# A minibinder against a META domain protein from Actinomycetes

Target, a META domain protein from Actinomycetes (possibly a single domain of it): MSIRGLAVSALMVSALLLPGCSSATSPVDDWGVDEPGQPQLTLSEDGRLSGTDGCNRLMGSWEEAGDSIQLSGIASTLMACEGVDTWLSGAQSLKVDGDTLHVFDAGGRELGTLRRH

Starting design, a 92-residue minibinder: NEEEEAEFALEFMRELADEMKSKKLRKKLEKLIDELEGLSPEEINIIASELFNFEGGTEEDREAKKELYPDEKDKEEIEKYADELADILENQ

Predicted structure:
Amino acid sequence: MSIRGLAVSALMVSALLLPGCSSATSPVDDWGVDEPGQPQLTLSEDGRLSGTDGCNRLMGSWEEAGDSIQLSGIASTLMACEGVDTWLSGAQSLKVDGDTLHVFDAGGRELGTLRRH
Amino acid sequence: NEEEEAEFALEFMRELADEMKSKKLRKKLEKLIDELEGLSPEEINIIASELFNFEGGTEEDREAKKELYPDEKDKEEIEKYADELADILENQ
């Protein structure tokens, strides 16, 4: 009697390879809150982004580059808002860390964070 | 290129119009956008540079675009459109 053909564990490994893993770390989502004076970004699956720095509308493109996200073609309105910290307008790259989006300027300094909505 | 930049600027203006709560201001902006579509891409980009910041843009870059139209009449028309756009955006 030979039991050498018991590749039983291989089937369990195949089930693990069906990791219907949701992309919980996906950049595609709404980040921040849609409230007056608050920063908010929406990253879309087609590579577009839109949102606000709390004062001005933002629009542009995003692309994954390694473990970071590079922004390009960013356009914004040029209105002035008293009492609004418009830090998001300096964004040039992003990193996703679970439900936290870290936002960086062109020099690689972290400007702030947004929560996944 | 200039044509692609102008199309991007017009698209941005249409998205701003779609988000306006005031029907009166939205219709004013939509009418202005229709008029701007009749201008050359270069003219559209100069007007847009007055009111919007595009990636890599600085105040110096926006001022330099104004010098592309030394003709006084063209400059006055561009400034009229830019003033109308600014008025709409300030009153939303």

The site lay across several target strands, including R48, M59 and the stretch from I74 to S76, and extended onto loops carrying R57, T77 and L78. Nothing described here was made or tested in a laboratory; all structures and binding effects are predictions.

In the starting design, binder helix 1 laid F8, F12 and L16 against this surface, while its E11, E15 and E19 formed salt bridges with the two target arginines. A binder loop, F52 to E55, ran alongside target residues S72 to L78 and made backbone hydrogen bonds to them. Each variant was built on the best design at that point, the current lead, and compared with it.

## 1. L51N/N53T

The calculation rated L51N/N53T about level with the starting design, which remained the lead. Binder L51, in helix 3, had made a backbone hydrogen bond to target L78; asparagine only grazed that region, and binder R62 also lost contact with target L78. In the loop, threonine preserved both the backbone hydrogen bond to target S76 and the packing on target L78. The lost contacts appeared to matter little.

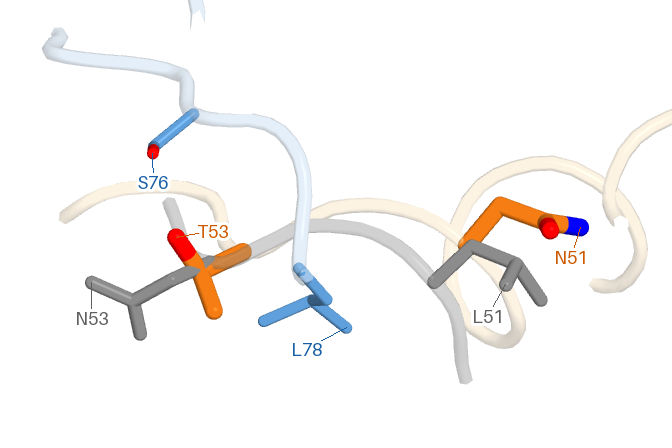
N53T and L51N near target S76 and L78, with old side chains in gray, new ones in orange and target residues in blue. In every panel, a dashed line is a polar contact in that particular model; a bond that most other predictions lack is treated as absent in the text.

## 2. E50Y/F52W/E55D

E50Y/F52W/E55D came out far behind in the prediction, and no reliable binding pose emerged. Binder E50 had scarcely reached the target, but F52 had rested on target S76 and T77, and E55 had hydrogen-bonded to the backbone of target G73 and I74. Tryptophan may have been too large, or aspartate too short, though the three effects could not be separated.

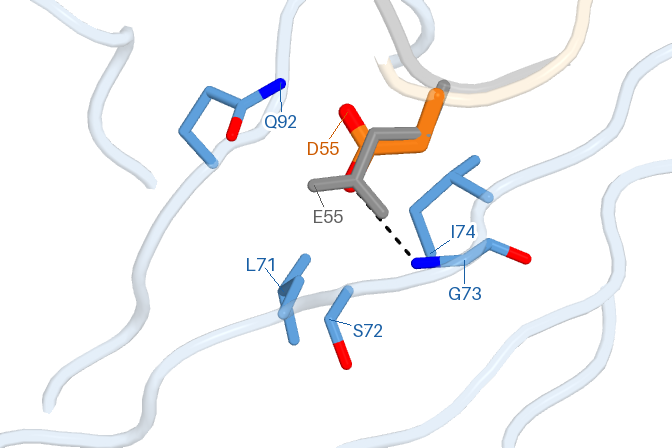
E55D with target L71, S72, G73, I74 and Q92.

## 3. L16H

On its own, L16H caused a large predicted loss and left the binder's placement uncertain. The leucine, in helix 1, had packed against target R57 and T77. Both are polar residues, yet their methylene and methyl groups offer nonpolar surface. A flat, polar imidazole was probably a poor replacement for the branched hydrocarbon lying there.

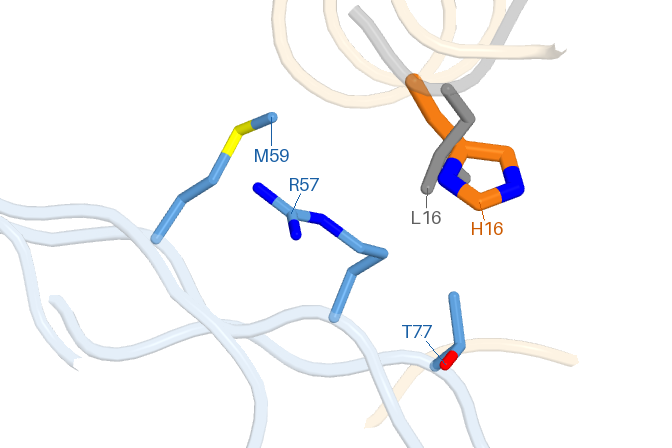
L16H with target R57, M59 and T77.

## 4. F12R/N53S

F12R/N53S was disfavored by the calculation. Binder F12 had covered target R57, M59, A75 and S76 from helix 1. Arginine kept target M59 and A75, reached G60 and hydrogen-bonded to the G73 backbone, but lost R57 and S76. Serine at binder position 53 retained the contacts of asparagine. The missing ring was therefore the likelier cause, and a few packing contacts gained elsewhere did not compensate.

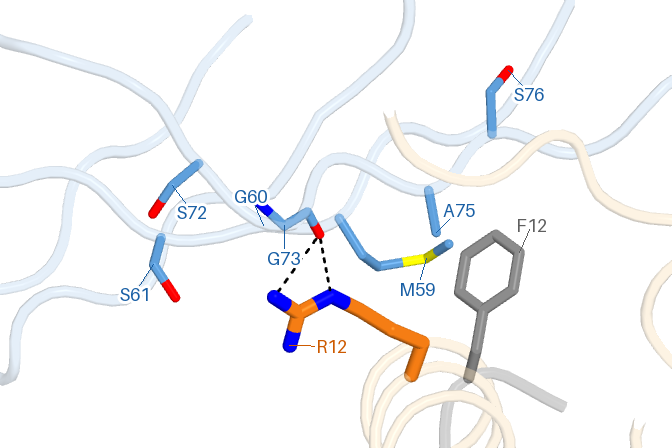
F12R with target residues including M59, G60, G73, A75 and S76.

## 5. E15F

E15F was predicted to boost binding and became the current lead. The helix 1 glutamate had formed a salt bridge with target R48 and touched M59. Phenylalanine gave up the ion pair and packed on target S50, L58 and M59. An exposed salt bridge competes with water and often contributes little, so covering more of the strand surface was plausibly the better use of this position.

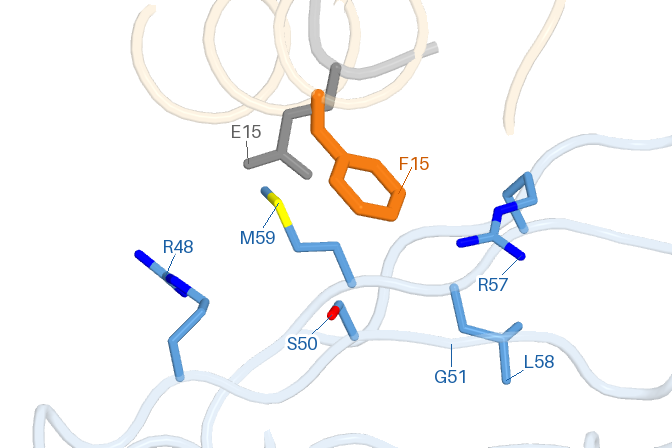
E15F with target residues including R48, S50, L58 and M59.

## 6. F52S/E55R

F52S/E55R was computed to be strongly unfavorable, and the model could not place the binder with confidence. Serine removed the loop ring that had lain on target S76 and T77. Arginine reversed the charge of a side chain that had accepted hydrogen bonds from the backbone of target G73 and I74, a role that a guanidinium group cannot fill. Either substitution could have undermined the loop.

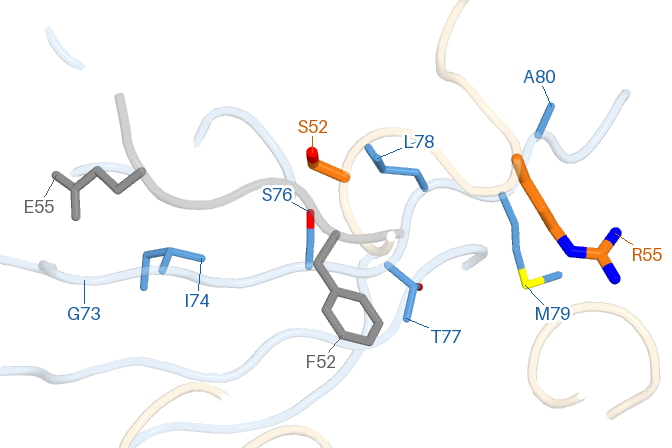
E55R and F52S, with the variant laid onto the earlier design's pose, near target G73, I74, S76 and T77.

## 7. N53H

N53H made no appreciable difference to the prediction, and the lead stayed as it was. Like asparagine, histidine packed on target L78 and kept the hydrogen bond to target S76. That bond joined two backbones, which probably explained why it survived changes of side chain.

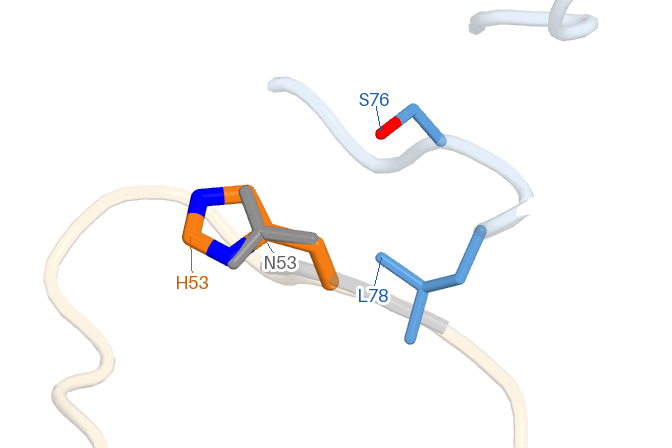
N53H with target S76 and L78.

## 8. E43A/L51A/D61E

The calculation neither favored nor disfavored E43A/L51A/D61E, and it was not carried forward. Binder positions 43 and 61, in helices 3 and 4, had no persistent target contact. In this lead, binder L51 only brushed target S76 to L78, so trimming it to alanine removed little. Binder F8 gained contacts with target R48 and G60, without evident benefit.

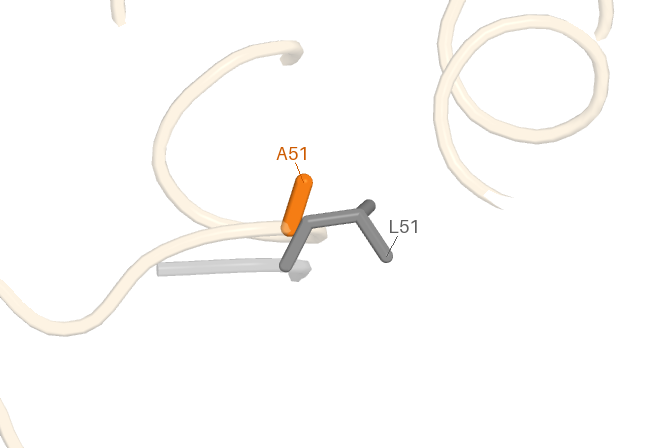
L51A, with no target residue close enough to be drawn.

## 9. L51N/N53H

L51N/N53H came out ahead in the prediction and joined E15F in the current lead. Binder position 51 remained at the fringe of the site. H53 kept the backbone hydrogen bond to target S76 but no longer packed on L78, while binder F8 gained contact with target R48. These small shifts did not clearly explain the gain. N53H alone had been neutral, as had L51N paired with N53T in the starting design, so the benefit may have depended on the combination.

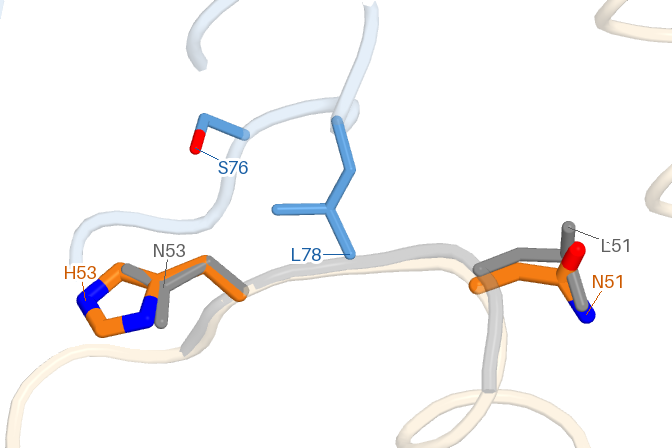
N53H and L51N with target S76 and L78.

## 10. F12Y/F15S/E19Q

F12Y/F15S/E19Q, all in helix 1, was predicted to diminish binding. Tyrosine kept much of the packing of F12 and hydrogen-bonded to the backbone of target R57 and T77. Serine, however, abandoned the surface F15 had covered on target S50 and R57, and hardly reached M59. Glutamine still touched target R57 but could not form a salt bridge. The new hydrogen bonds apparently did not repay these losses, although tyrosine was not judged separately.

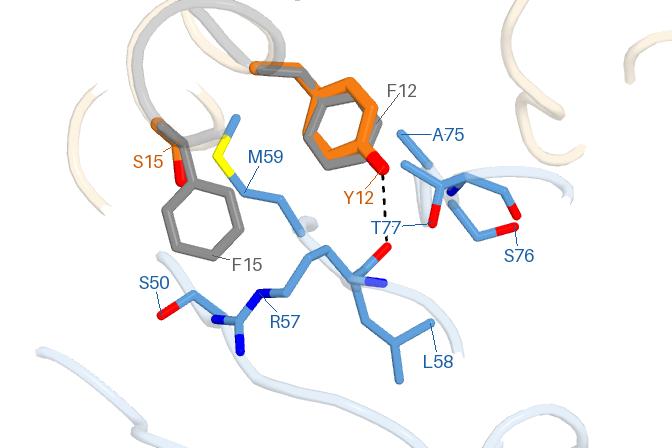
F12Y and F15S with target residues including S50, R57, M59 and T77.

## 11. N1S/E2S/D61Q

With N1S/E2S/D61Q, predicted binding was essentially unchanged, and the lead was retained. None of these positions, at the binder's N terminus and in helix 4, engaged the target steadily before or after. Binder F52 lost its contact with target S76 at no apparent cost.

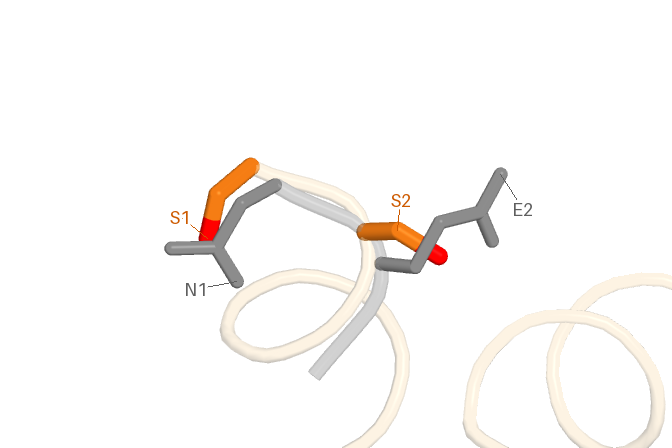
N1S and E2S, with no target residue near enough to be shown.

## 12. F12L

The single substitution F12L gave a predicted loss. Phenylalanine had spanned target R57, M59, A75, S76 and T77, whereas leucine reached only M59. Neighboring binder F15 also lost contact with target R57. Since leucine is itself hydrophobic, the position seemed to need the breadth of a ring to bridge the two target segments.

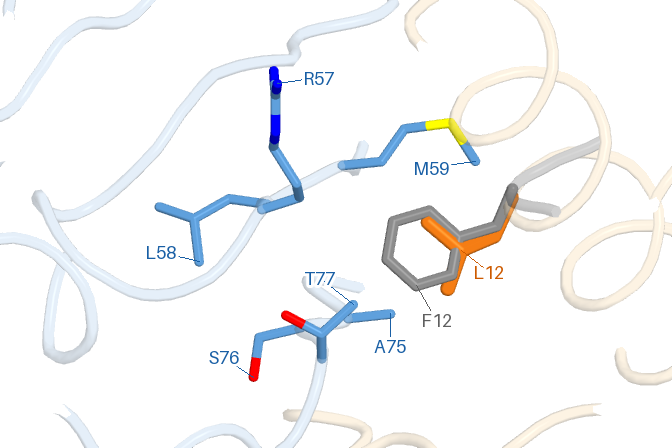
F12L with target residues including R57, M59, A75, S76 and T77.

## 13. I46V/P70K/E77K

I46V/P70K/E77K was favored by the calculation, and all three substitutions passed into the current lead. They lay in binder helices 3, 4 and 5, and none made steady contact with the target. The one addition at the interface was packing of binder F8 on target G60, which had also appeared in variants that brought no gain. The contacts thus left the result unexplained; an indirect effect through the binder's fold or charge was possible.

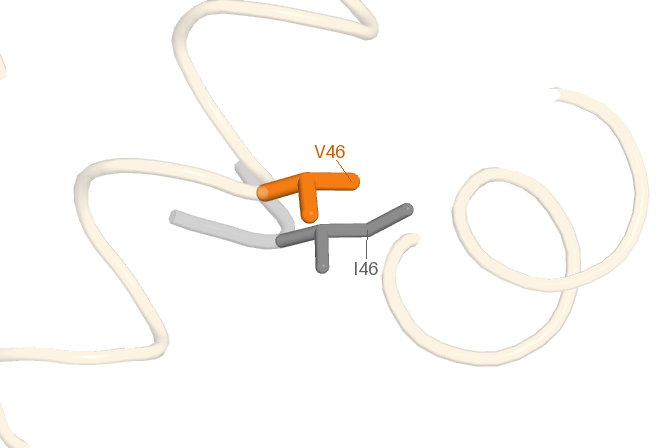
I46V, with no target residue within drawing distance.

## 14. F15L/F52A

F15L/F52A fell behind the current lead in the prediction. Leucine at binder position 15 kept target M59 but lost S50 and R57. Alanine in the loop barely reached the target, where F52 had packed on S76 and T77. Both substitutions exchanged a ring for a smaller side chain, and either could have contributed by leaving target surface uncovered.

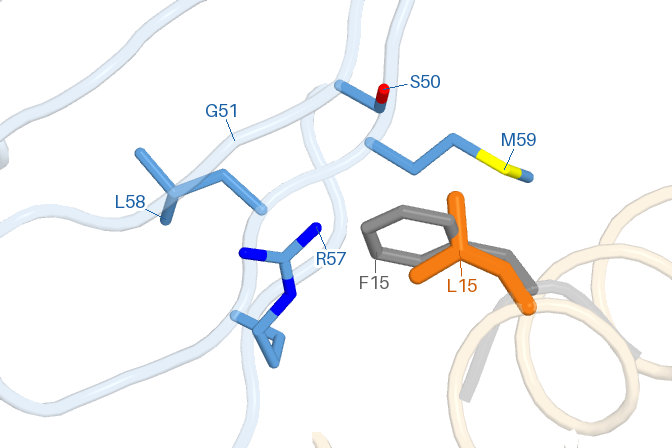
F15L with target residues including S50, R57 and M59.

## 15. F12V/F54E/E76K

A large predicted loss followed F12V/F54E/E76K. Valine reduced the broad footprint of binder F12 to target M59 alone, and binder F8 lost contact with target R48. Glutamate at loop position 54 still touched target A75, but set a charged side chain against a nonpolar methyl group. Binder position 76 lay away from the interface. The F12L result suggested that position 12 explained part of the loss, with F54E possibly adding to it.

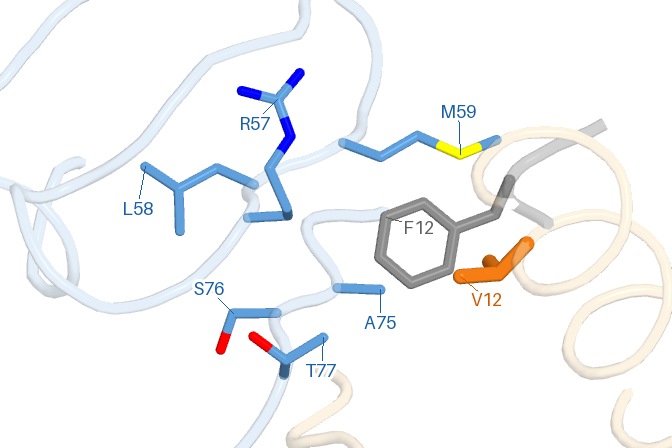
F12V with target residues including R57, M59, A75 and T77.

## 16. F8I/H53L

F8I/H53L was computed to be unfavorable. Binder F8, in helix 1, had packed on target R48, M59, G60 and A75; isoleucine only skimmed target M59 and G73. Leucine at binder position 53 preserved the backbone hydrogen bond and packed on target L78. The ring was the more likely source of the loss, since a glycine leaves an open patch of backbone that suits a flat side chain, but neither substitution was isolated.

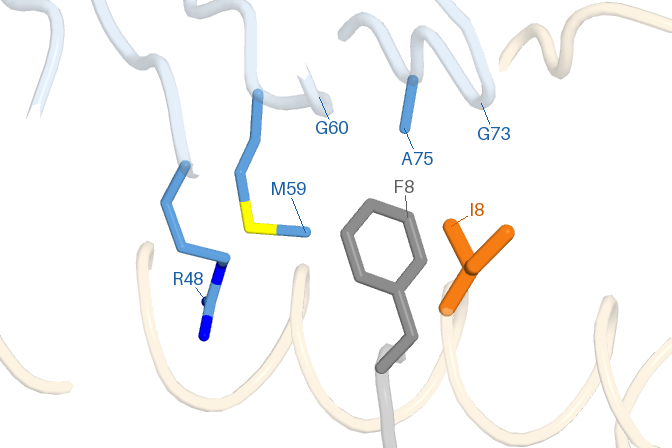
F8I with target R48, M59, G60, G73 and A75.

## 17. N51Y

N51Y was strongly disfavored by the calculation. Both side chains barely met target L78, and binder H53 even regained packing there, so the contacts did not account for the result. Leucine, alanine and asparagine had all been accommodated at this helix 3 position. A bulky ring may have disturbed the binder's own packing just ahead of the loop.

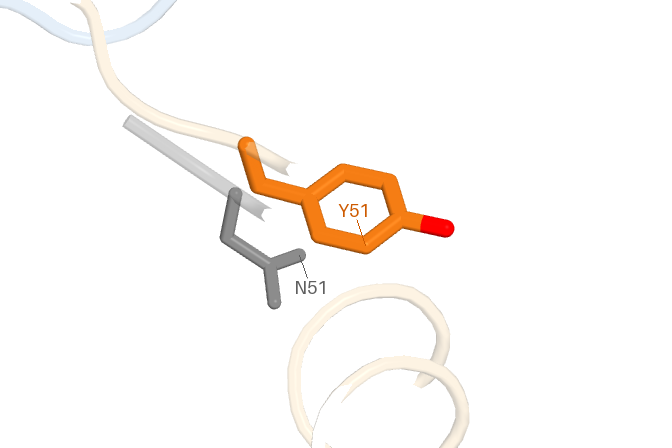
N51Y, with no target residue close enough to appear.

## 18. F52H

For F52H, the prediction was a loss. Phenylalanine had packed on target S76 and T77, while histidine kept only T77. The smaller, more polar ring probably covered this surface less well and was costlier to remove from water.

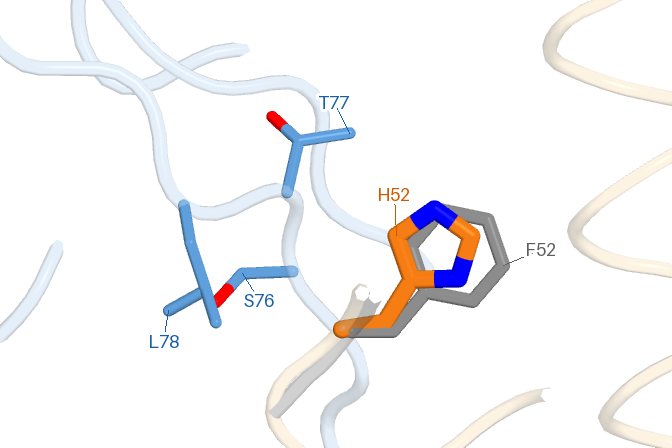
F52H with target S76, T77 and L78.

## The final design and what the target asks of a binder

The best design was variant 13, carrying E15F/I46V/L51N/N53H/P70K/E77K. It came out far ahead of the starting design in the prediction, with a confidently modelled interface.

Final sequence: NEEEEAEFALEFMRFLADEMKSKKLRKKLEKLIDELEGLSPEEINVIASENFHFEGGTEEDREAKKELYKDEKDKEKIEKYADELADILENQ

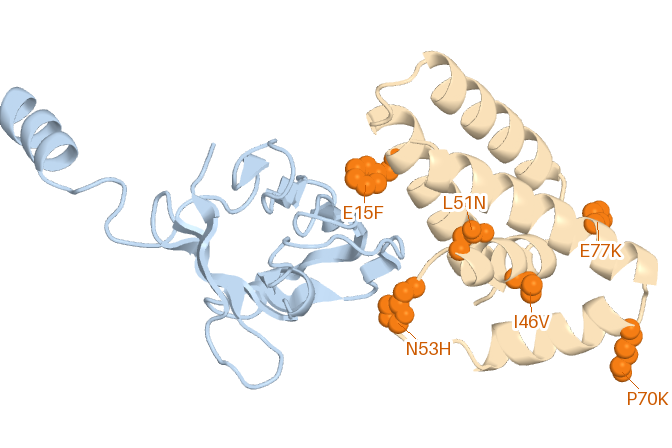
The whole final complex, with the target in pale blue, the binder in pale orange and side chains that differ from the start as orange spheres.

The predictions favored a broad, aromatic face on binder helix 1, with F8, F12 and F15 gathered around target M59 and L16 against target R57 and T77. The evidence was firmest at positions 12, 15 and 16, where single substitutions were compared. Binder E11 and E19 flanked this face with salt bridges to target R48 and R57, though neither was tested alone.

In the binder loop, the predictions favored phenylalanine at 52 and preserved backbone pairing from positions 53 and 55 to target S76 and I74. Position 53 accepted several side chains. F54, on target A75, and E55, finally hydrogen-bonded to target I74 and Q92, were changed only in combinations, all with large predicted losses, so keeping them was the cautious choice.

The calculations argued against shrinking the interface rings, putting histidine at binder position 16 or 52, and placing tyrosine at 51. Variants that gained hydrogen bonds at the expense of nonpolar packing came out behind, whereas trading the salt bridge at position 15 for a well-placed ring came out ahead.